Redesigning a nanobody against MepS

The target is the murein DD-endopeptidase MepS/murein LD-carboxypeptidase from Eubacteriales.

Target sequence: MWGAEGPNSFDCSGFTQYVFKKSVGVSIPRVSRDQSKFGQSVSRSNLQKGDLIFFDTDGSNNGYVSHVGIYMGGNQFIHASSSGKKVIISNMSSYYNSAFVNARRVL

Starting nanobody, numbered sequentially along the chain: DVQLQESGGGLVQAGGSLRLSCAASGSTSDLYLWGWWRQAPGKEREFVARINDDGDPFLADSVKGRFTISIDSAENTLALQMNRLKPEDTAVYYCFARDYGQYWGQGTQVTVSS

Here is the predicted structure of the unmutated complex.
């Protein structure tokens, strides 16, 4: 499933780019900040499975987009670690709610 | 290339309310997040609230339930409604906005007397 360039060697935005290209044939921008402006804007309350979800994980609270994942429904999202060594599913915990910046719908 | 101007600060008794406003001008089309920070004397600047261009707010725990942040995208204005003010809310309040860069206003003083 995962090739030599799979999620074990991807950063977060490389992972989302890979998934969208392989799963639905859609090209999205390479860098998470550019992904955060691509597609249709989606509010937190309107998130649906497949939406890109963007975070400020640097603790700045100033909205600098440093991380991206794919919403899975059920208050969960799938994303690559910052090192790109693991793909994990995380809950929208208090931490990730505090880090949330915006979301985008490509499909 | 973005200028931010705050208004609405002043002196208010504890338990009272104030509404801060921030107007943005210049190259505003790429702004995607707006916020308020505050700085009390002798303290570091601290986060108060932010809101994105879809209206999704996030507030610091110390102000949650008392403050409401809002944005009028048509007018490029950010507001902070501050209710049930406490003396510890006394600070200079700074407007913040962001695209790839970041922009700060000059600050407006809020003083809450006991």
């Amino acid at each position: 499933m995962w090739g030599a360039e799979g999620p074990n060697s991807f950063d977060c935005s490389g992972f989302t780019q890979y998934v969208f290209k392989k799963s639905v044939g859609v090209s999205i921008p390479r860098v998470s900040r550019d992904q955060s402006k691509f597609g249709q804007s989606v509010s937190r309350s309107n998130l649906q499975k497949g939406d890109l979800i963007f975070f400020d994980t640097d603790g700045s609270n100033n909205g600098y987009v440093s991380h991206v994942g794919i919403y899975m429904g059920g208050n969960q999202f799938i994303h690559a670690s910052s090192s790109g060594k693991k793909v994990i599913i995380s809950n929208m915990s208090s931490y990730y709610n505090s880090a949330f910046v915006n979301a985008r719908r490509v499909l | 290339d973005v200028q931010l101007q705050e208004s609405g600060g002043g002196l208010v008794q504890a338990g009272g309310s104030l509404r801060l406003s921030c107007a943005a001008s210049g190259s505003t089309s790429d702004l995607y997040l707006w916020g308020w920070w505050r700085q009390a004397p002798g303290k570091e600047r601290e986060f108060v609230a932010r809101i994105n261009d879809d209206g999704d707010p996030f507030l610091a725990d110390s102000v949650k339930g008392r403050f409401t942040i809002s944005i009028d995208s048509a007018e490029n204005t950010l507001a902070l409604q501050m209710n049930r003010l406490k003396p510890e809310d006394t600070a200079v309040y700074y407007c913040f906005a962001r695209d790839y860069g970041q922009y700060w206003g000059q600050g407006t003083q809020v003083t809450v007397s006991s």

All structures and outcomes here are computed predictions, untested by experiment.

Weaker or stronger: the binder with D to A at position 54, in CDR2?

Result: Predicted to be much stronger. The starting nanobody has no reliable placement on the target, while this mutant settles with A54 against the target's S43. A small, uncharged side chain may fit here more easily than an acid that must shed its water. This becomes the parent sequence, the baseline for comparison.

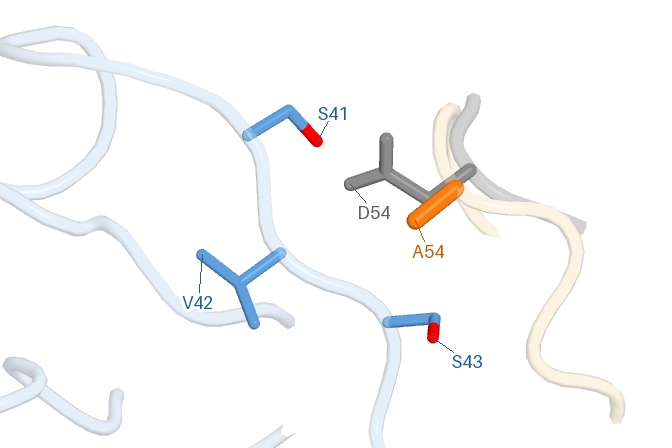
D to A at position 54 beside the target's S41, V42 and S43, with the old side chain gray, the new one orange and target residues blue. Dashes in these pictures mark polar contacts in a single prediction; the text counts only contacts that most of the models share.

What does R to Y at position 50, in CDR2, do to affinity?

Result: It sharply lowers predicted affinity. R50 hydrogen bonds to the target's N61 and the backbone of S98 and F100, whereas the mutant cannot be placed reliably. Tyrosine probably cannot replace arginine's fan of hydrogen bond donors.

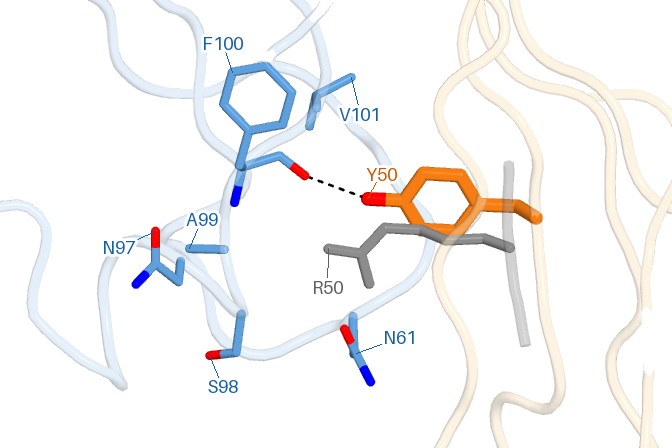
R to Y at position 50, with the target's N61 and N97 through V101.

Does F to I at position 96, in CDR3, make a better or a worse binder?

Result: A worse binder, by prediction. F96 rests against the target's N62, but isoleucine keeps no consistent contact, and the binder's R50 loses its bond to N61. A flat ring may reach this loop better than a shorter, branched chain.

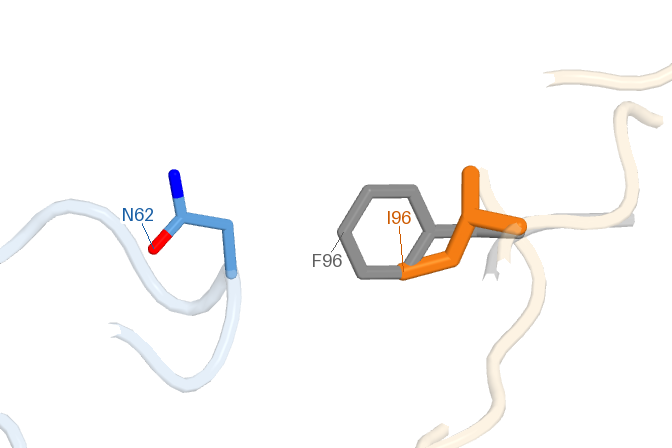
F to I at position 96, with the target's N62.

Is the binder weaker or stronger with Y to L at position 32, in CDR1?

Result: Predicted to be stronger. Y32 hydrogen bonds to the backbone of the target's G63 and touches V101, while leucine lies against K37 instead. Elsewhere, the binder's D30 gains a backbone hydrogen bond to K37, its L33 meets V101, and its D53 bonds to N102. The smaller residue seems to let its neighbors settle in. This is the new parent sequence.

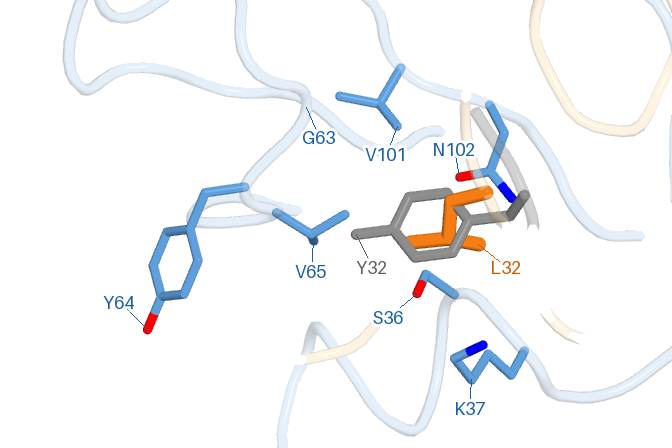
Y to L at position 32, with target residues including K37, G63 and V101.

How does affinity respond to D to E at position 56, in CDR2?

Result: Predicted affinity falls. Both acids touch the target's S43 and R44 and hydrogen bond to the R44 backbone, but glutamate loses contact with the target's F100. The charge is unchanged, so the extra length is the likely problem.

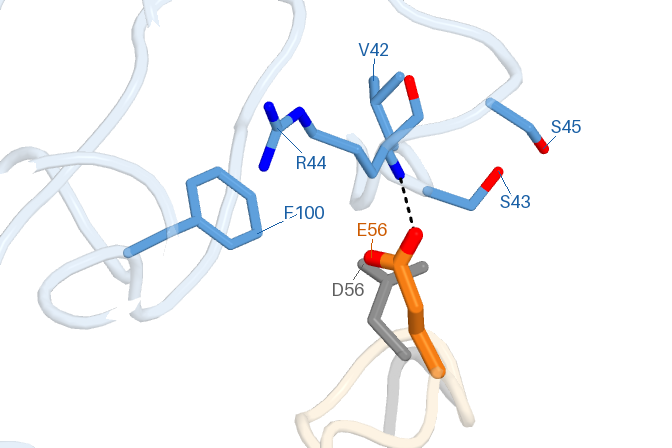
D to E at position 56, with the target's V42 through S45 and F100.

Is the binder better or worse for D to N at position 53, in CDR2?

Result: Far worse in the model. D53 hydrogen bonds to the target's S41 and N102 and forms a salt bridge with R104. Asparagine holds none of these, and the binder's L33 leaves V101. Since the shapes are so similar, the negative charge is probably what matters.

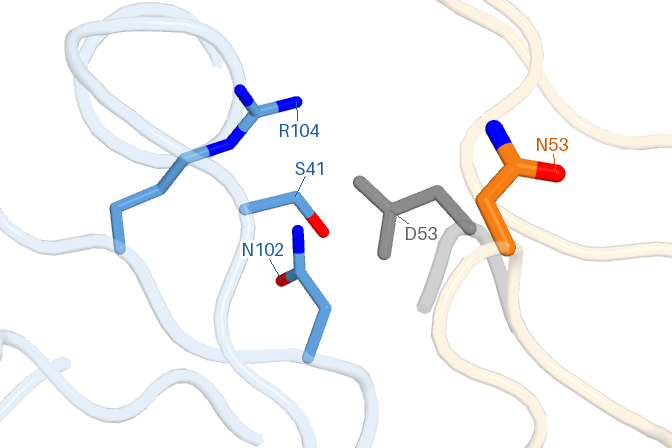
D to N at position 53, with the target's S41, N102 and R104.

Weaker or stronger: the binder with D to S at position 30, in CDR1?

Result: Neither, as predicted binding is about the same. Position 30 bonds to the target's K37 through its own backbone, which serine does too. The binder's L33 loses contact with V101 at no clear cost. The parent sequence keeps D30.

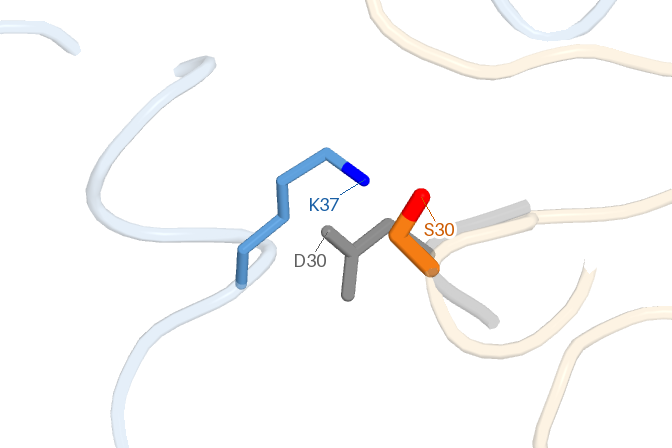
D to S at position 30, with the target's K37.

What does F to Y at position 96 do to affinity?

Result: It leaves predicted affinity about level. The ring still rests on the target's N62, and the hydroxyl adds a hydrogen bond to that residue's backbone, perhaps only repaying the cost of leaving water. F96 stays.

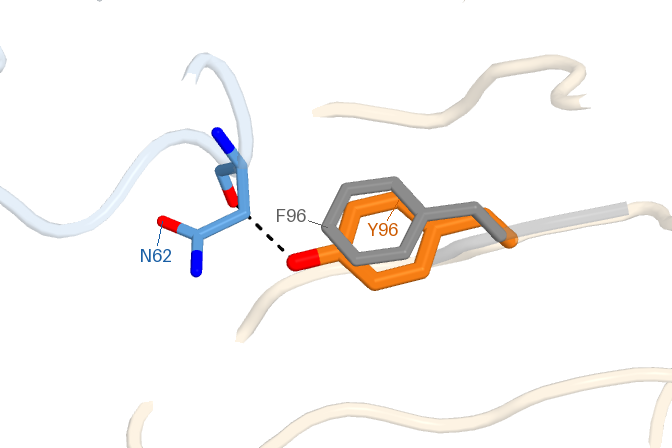
F to Y at position 96, with the target's N62.

Do D to Y at position 53 and R to W at position 98, in CDR3, make a better or a worse binder?

Result: A much worse one, the model predicts. In the parent sequence, D53 pairs with the target's R104, while R98 hydrogen bonds to the side chain and backbone of N62 and lies along G63 and Y64. With bulky rings replacing both charges, no dependable binding mode emerges. Either swap could be responsible.

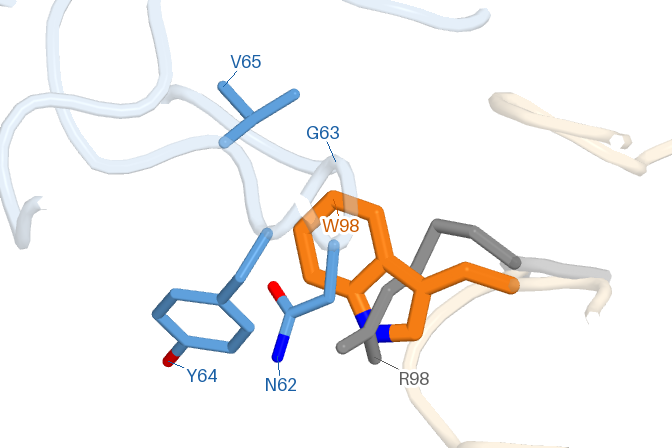
R to W at position 98, overlaid on the parent sequence's pose, with the target's N62 through V65.

Is the binder weaker or stronger with L to F at position 33, in CDR1?

Result: Predicted to be weaker. Both residues touch the target's G63 and V101, so the contacts do not explain the drop. The ring may simply be too bulky.

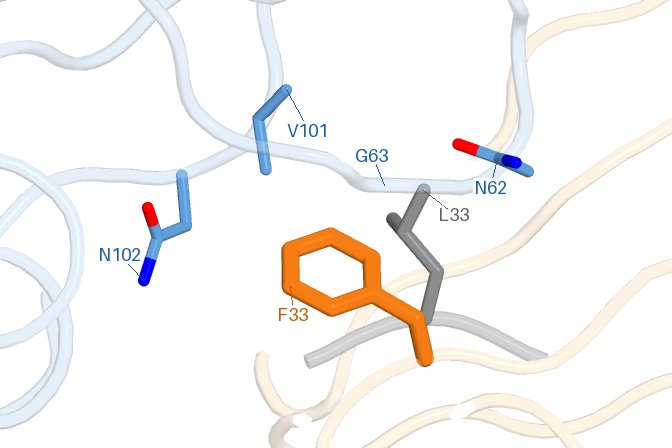
L to F at position 33, with the target's N62, G63, V101 and N102.

How does affinity respond to Y to F at position 100, in CDR3?

Result: Predicted affinity drops. Y100 lies against R33, D34 and K37 on a target helix and hydrogen bonds to D34. Phenylalanine touches only R33, suggesting that the hydroxyl holds the ring in place.

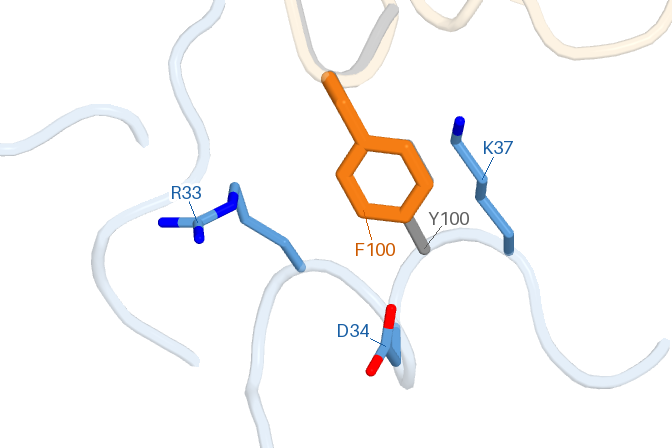
Y to F at position 100, with the target's R33, D34 and K37.

Is the binder better or worse for D to E at position 56 plus Y to W at position 100?

Result: Predicted to be far worse. The mutant has no trustworthy placement, leaving no sign of the parent sequence's bonds to the target's R44 and D34. Glutamate is already unfavorable alone, and tryptophan, larger and lacking the hydroxyl, may add to the damage.

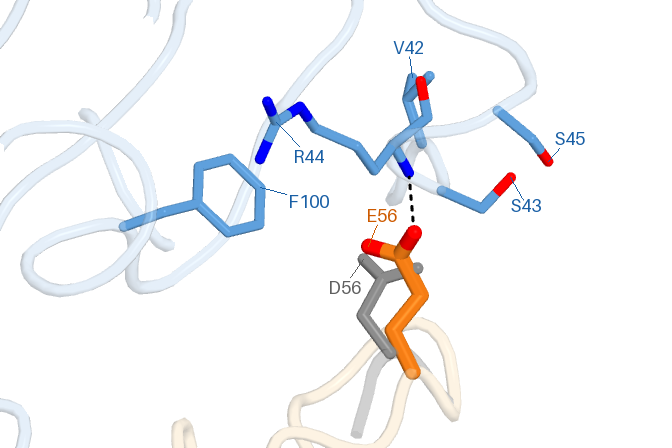
D to E at position 56, with the target's V42 through S45 and F100.

Weaker or stronger: the binder with R to L at position 50?

Result: Much weaker, by prediction. Leucine's side chain cannot make arginine's hydrogen bonds to the target's N61, S98 and F100, and the model cannot settle on a complex. As with tyrosine, losing that long, multiple donor is the likely cause.

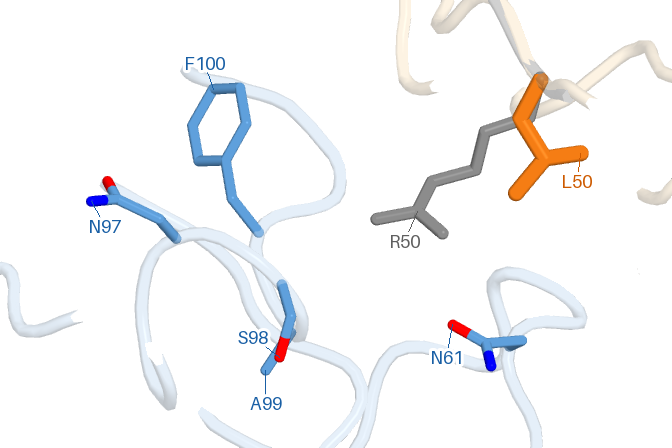
R to L at position 50, overlaid on the parent sequence's pose, with the target's N61 and N97 through F100.

What do D to P at position 56 and Y to E at position 100 do to affinity?

Result: They lower predicted affinity steeply, and the placement becomes uncertain. Proline removes the acid beside the target's R44 and constrains the loop, while glutamate replaces the tyrosine bonded to the target's D34 with a like charge. Their separate effects are unknown.

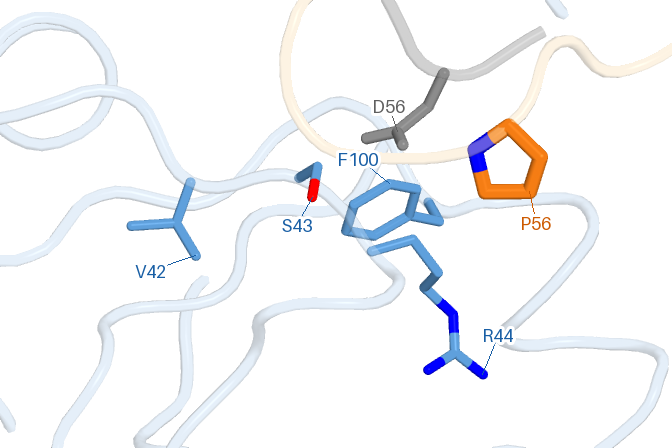
D to P at position 56, overlaid on the parent sequence's pose, with the target's V42 through R44 and F100.

Do F to S at position 58, in CDR2, and Y to E at position 100 make a better or a worse binder?

Result: A far worse binder in the model. F58 rests on the target's S98, whereas serine only grazes N97, S98 and F100. The binder's E100 forms a salt bridge with K37 but sits near the negative D34, formerly tyrosine's partner. Contacts from the binder's D30 to K37, L33 to V101 and R50 to N61 also vanish. Lost packing and repulsion may both contribute.

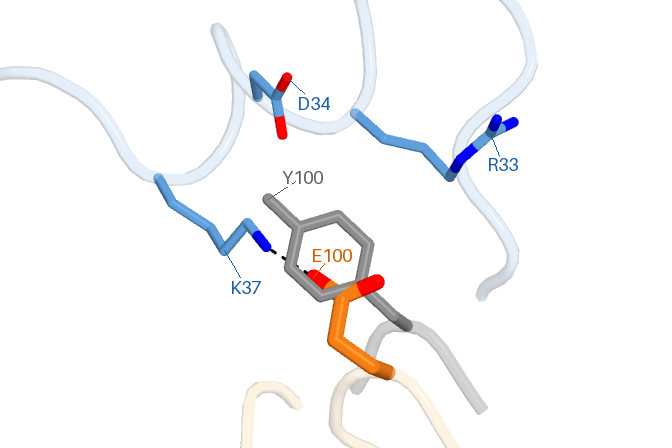
Y to E at position 100, with the target's R33, D34 and K37.

Is the binder weaker or stronger with N to S at position 52, in CDR2, and R to S at position 98?

Result: Predicted to be much weaker. N52 hydrogen bonds to the backbone of the target's V101, and R98 grips N62 through Y64. With two serines there is no convincing complex. They may be too short to reach, though neither can be singled out.

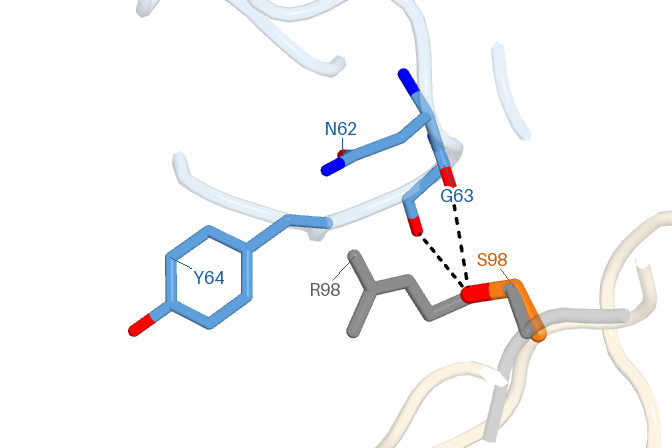
R to S at position 98, with the target's N62, G63 and Y64.

How does affinity respond to L to V at position 33 with Q to E at position 102, in CDR3?

Result: Predicted affinity rises. Valine keeps leucine's contact with the target's G63 but gives up V101, and glutamate keeps glutamine's hydrogen bond to N62. The binder's L32 now reaches the target's V101 and N102, and its N52 also touches N102. Valine may make room for them, but the gain cannot be assigned to either swap. Both are kept.

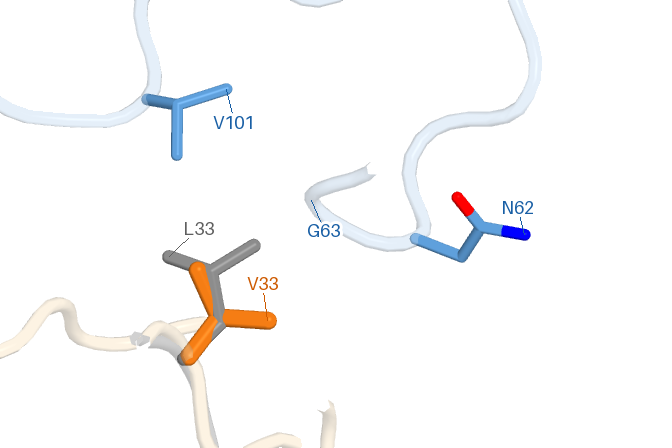
L to V at position 33, with the target's N62, G63 and V101.

That mutant is the best overall, with a confidently modelled interface and far stronger predicted binding than the start. It carries Y to L at position 32, L to V at 33, D to A at 54 and Q to E at 102.

Final sequence: DVQLQESGGGLVQAGGSLRLSCAASGSTSDLLVWGWWRQAPGKEREFVARINDAGDPFLADSVKGRFTISIDSAENTLALQMNRLKPEDTAVYYCFARDYGEYWGQGTQVTVSS

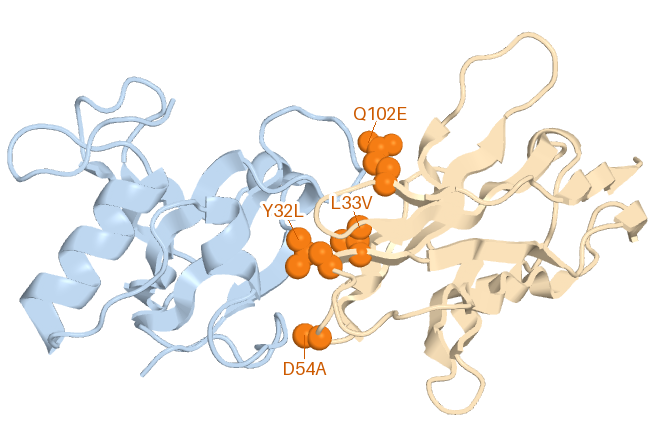
The final complex, with the target pale blue, the binder pale orange and side chains that differ from the start as orange spheres.

So what does this target want? The predictions favor three polar anchors on the binder: arginine at 50 for the target's N61 and the backbone of S98 and F100, aspartate at 53 for R104, S41 and N102, and tyrosine at 100 for D34. They also favor a short acid at 56, a phenylalanine or tyrosine ring at 96 against N62, and compact nonpolar residues at 32, 33 and 54. Position 30 tolerates serine.

The binder's N52, F58 and R98 look worth keeping and its E102 is compatible, though these change only in pairs. Its framework residues W37 and F47 touch the target's N61 and go untested. The predictions argue against neutralizing position 53, lengthening 56, enlarging 33, replacing the arginine at 50 or removing the hydroxyl at 100.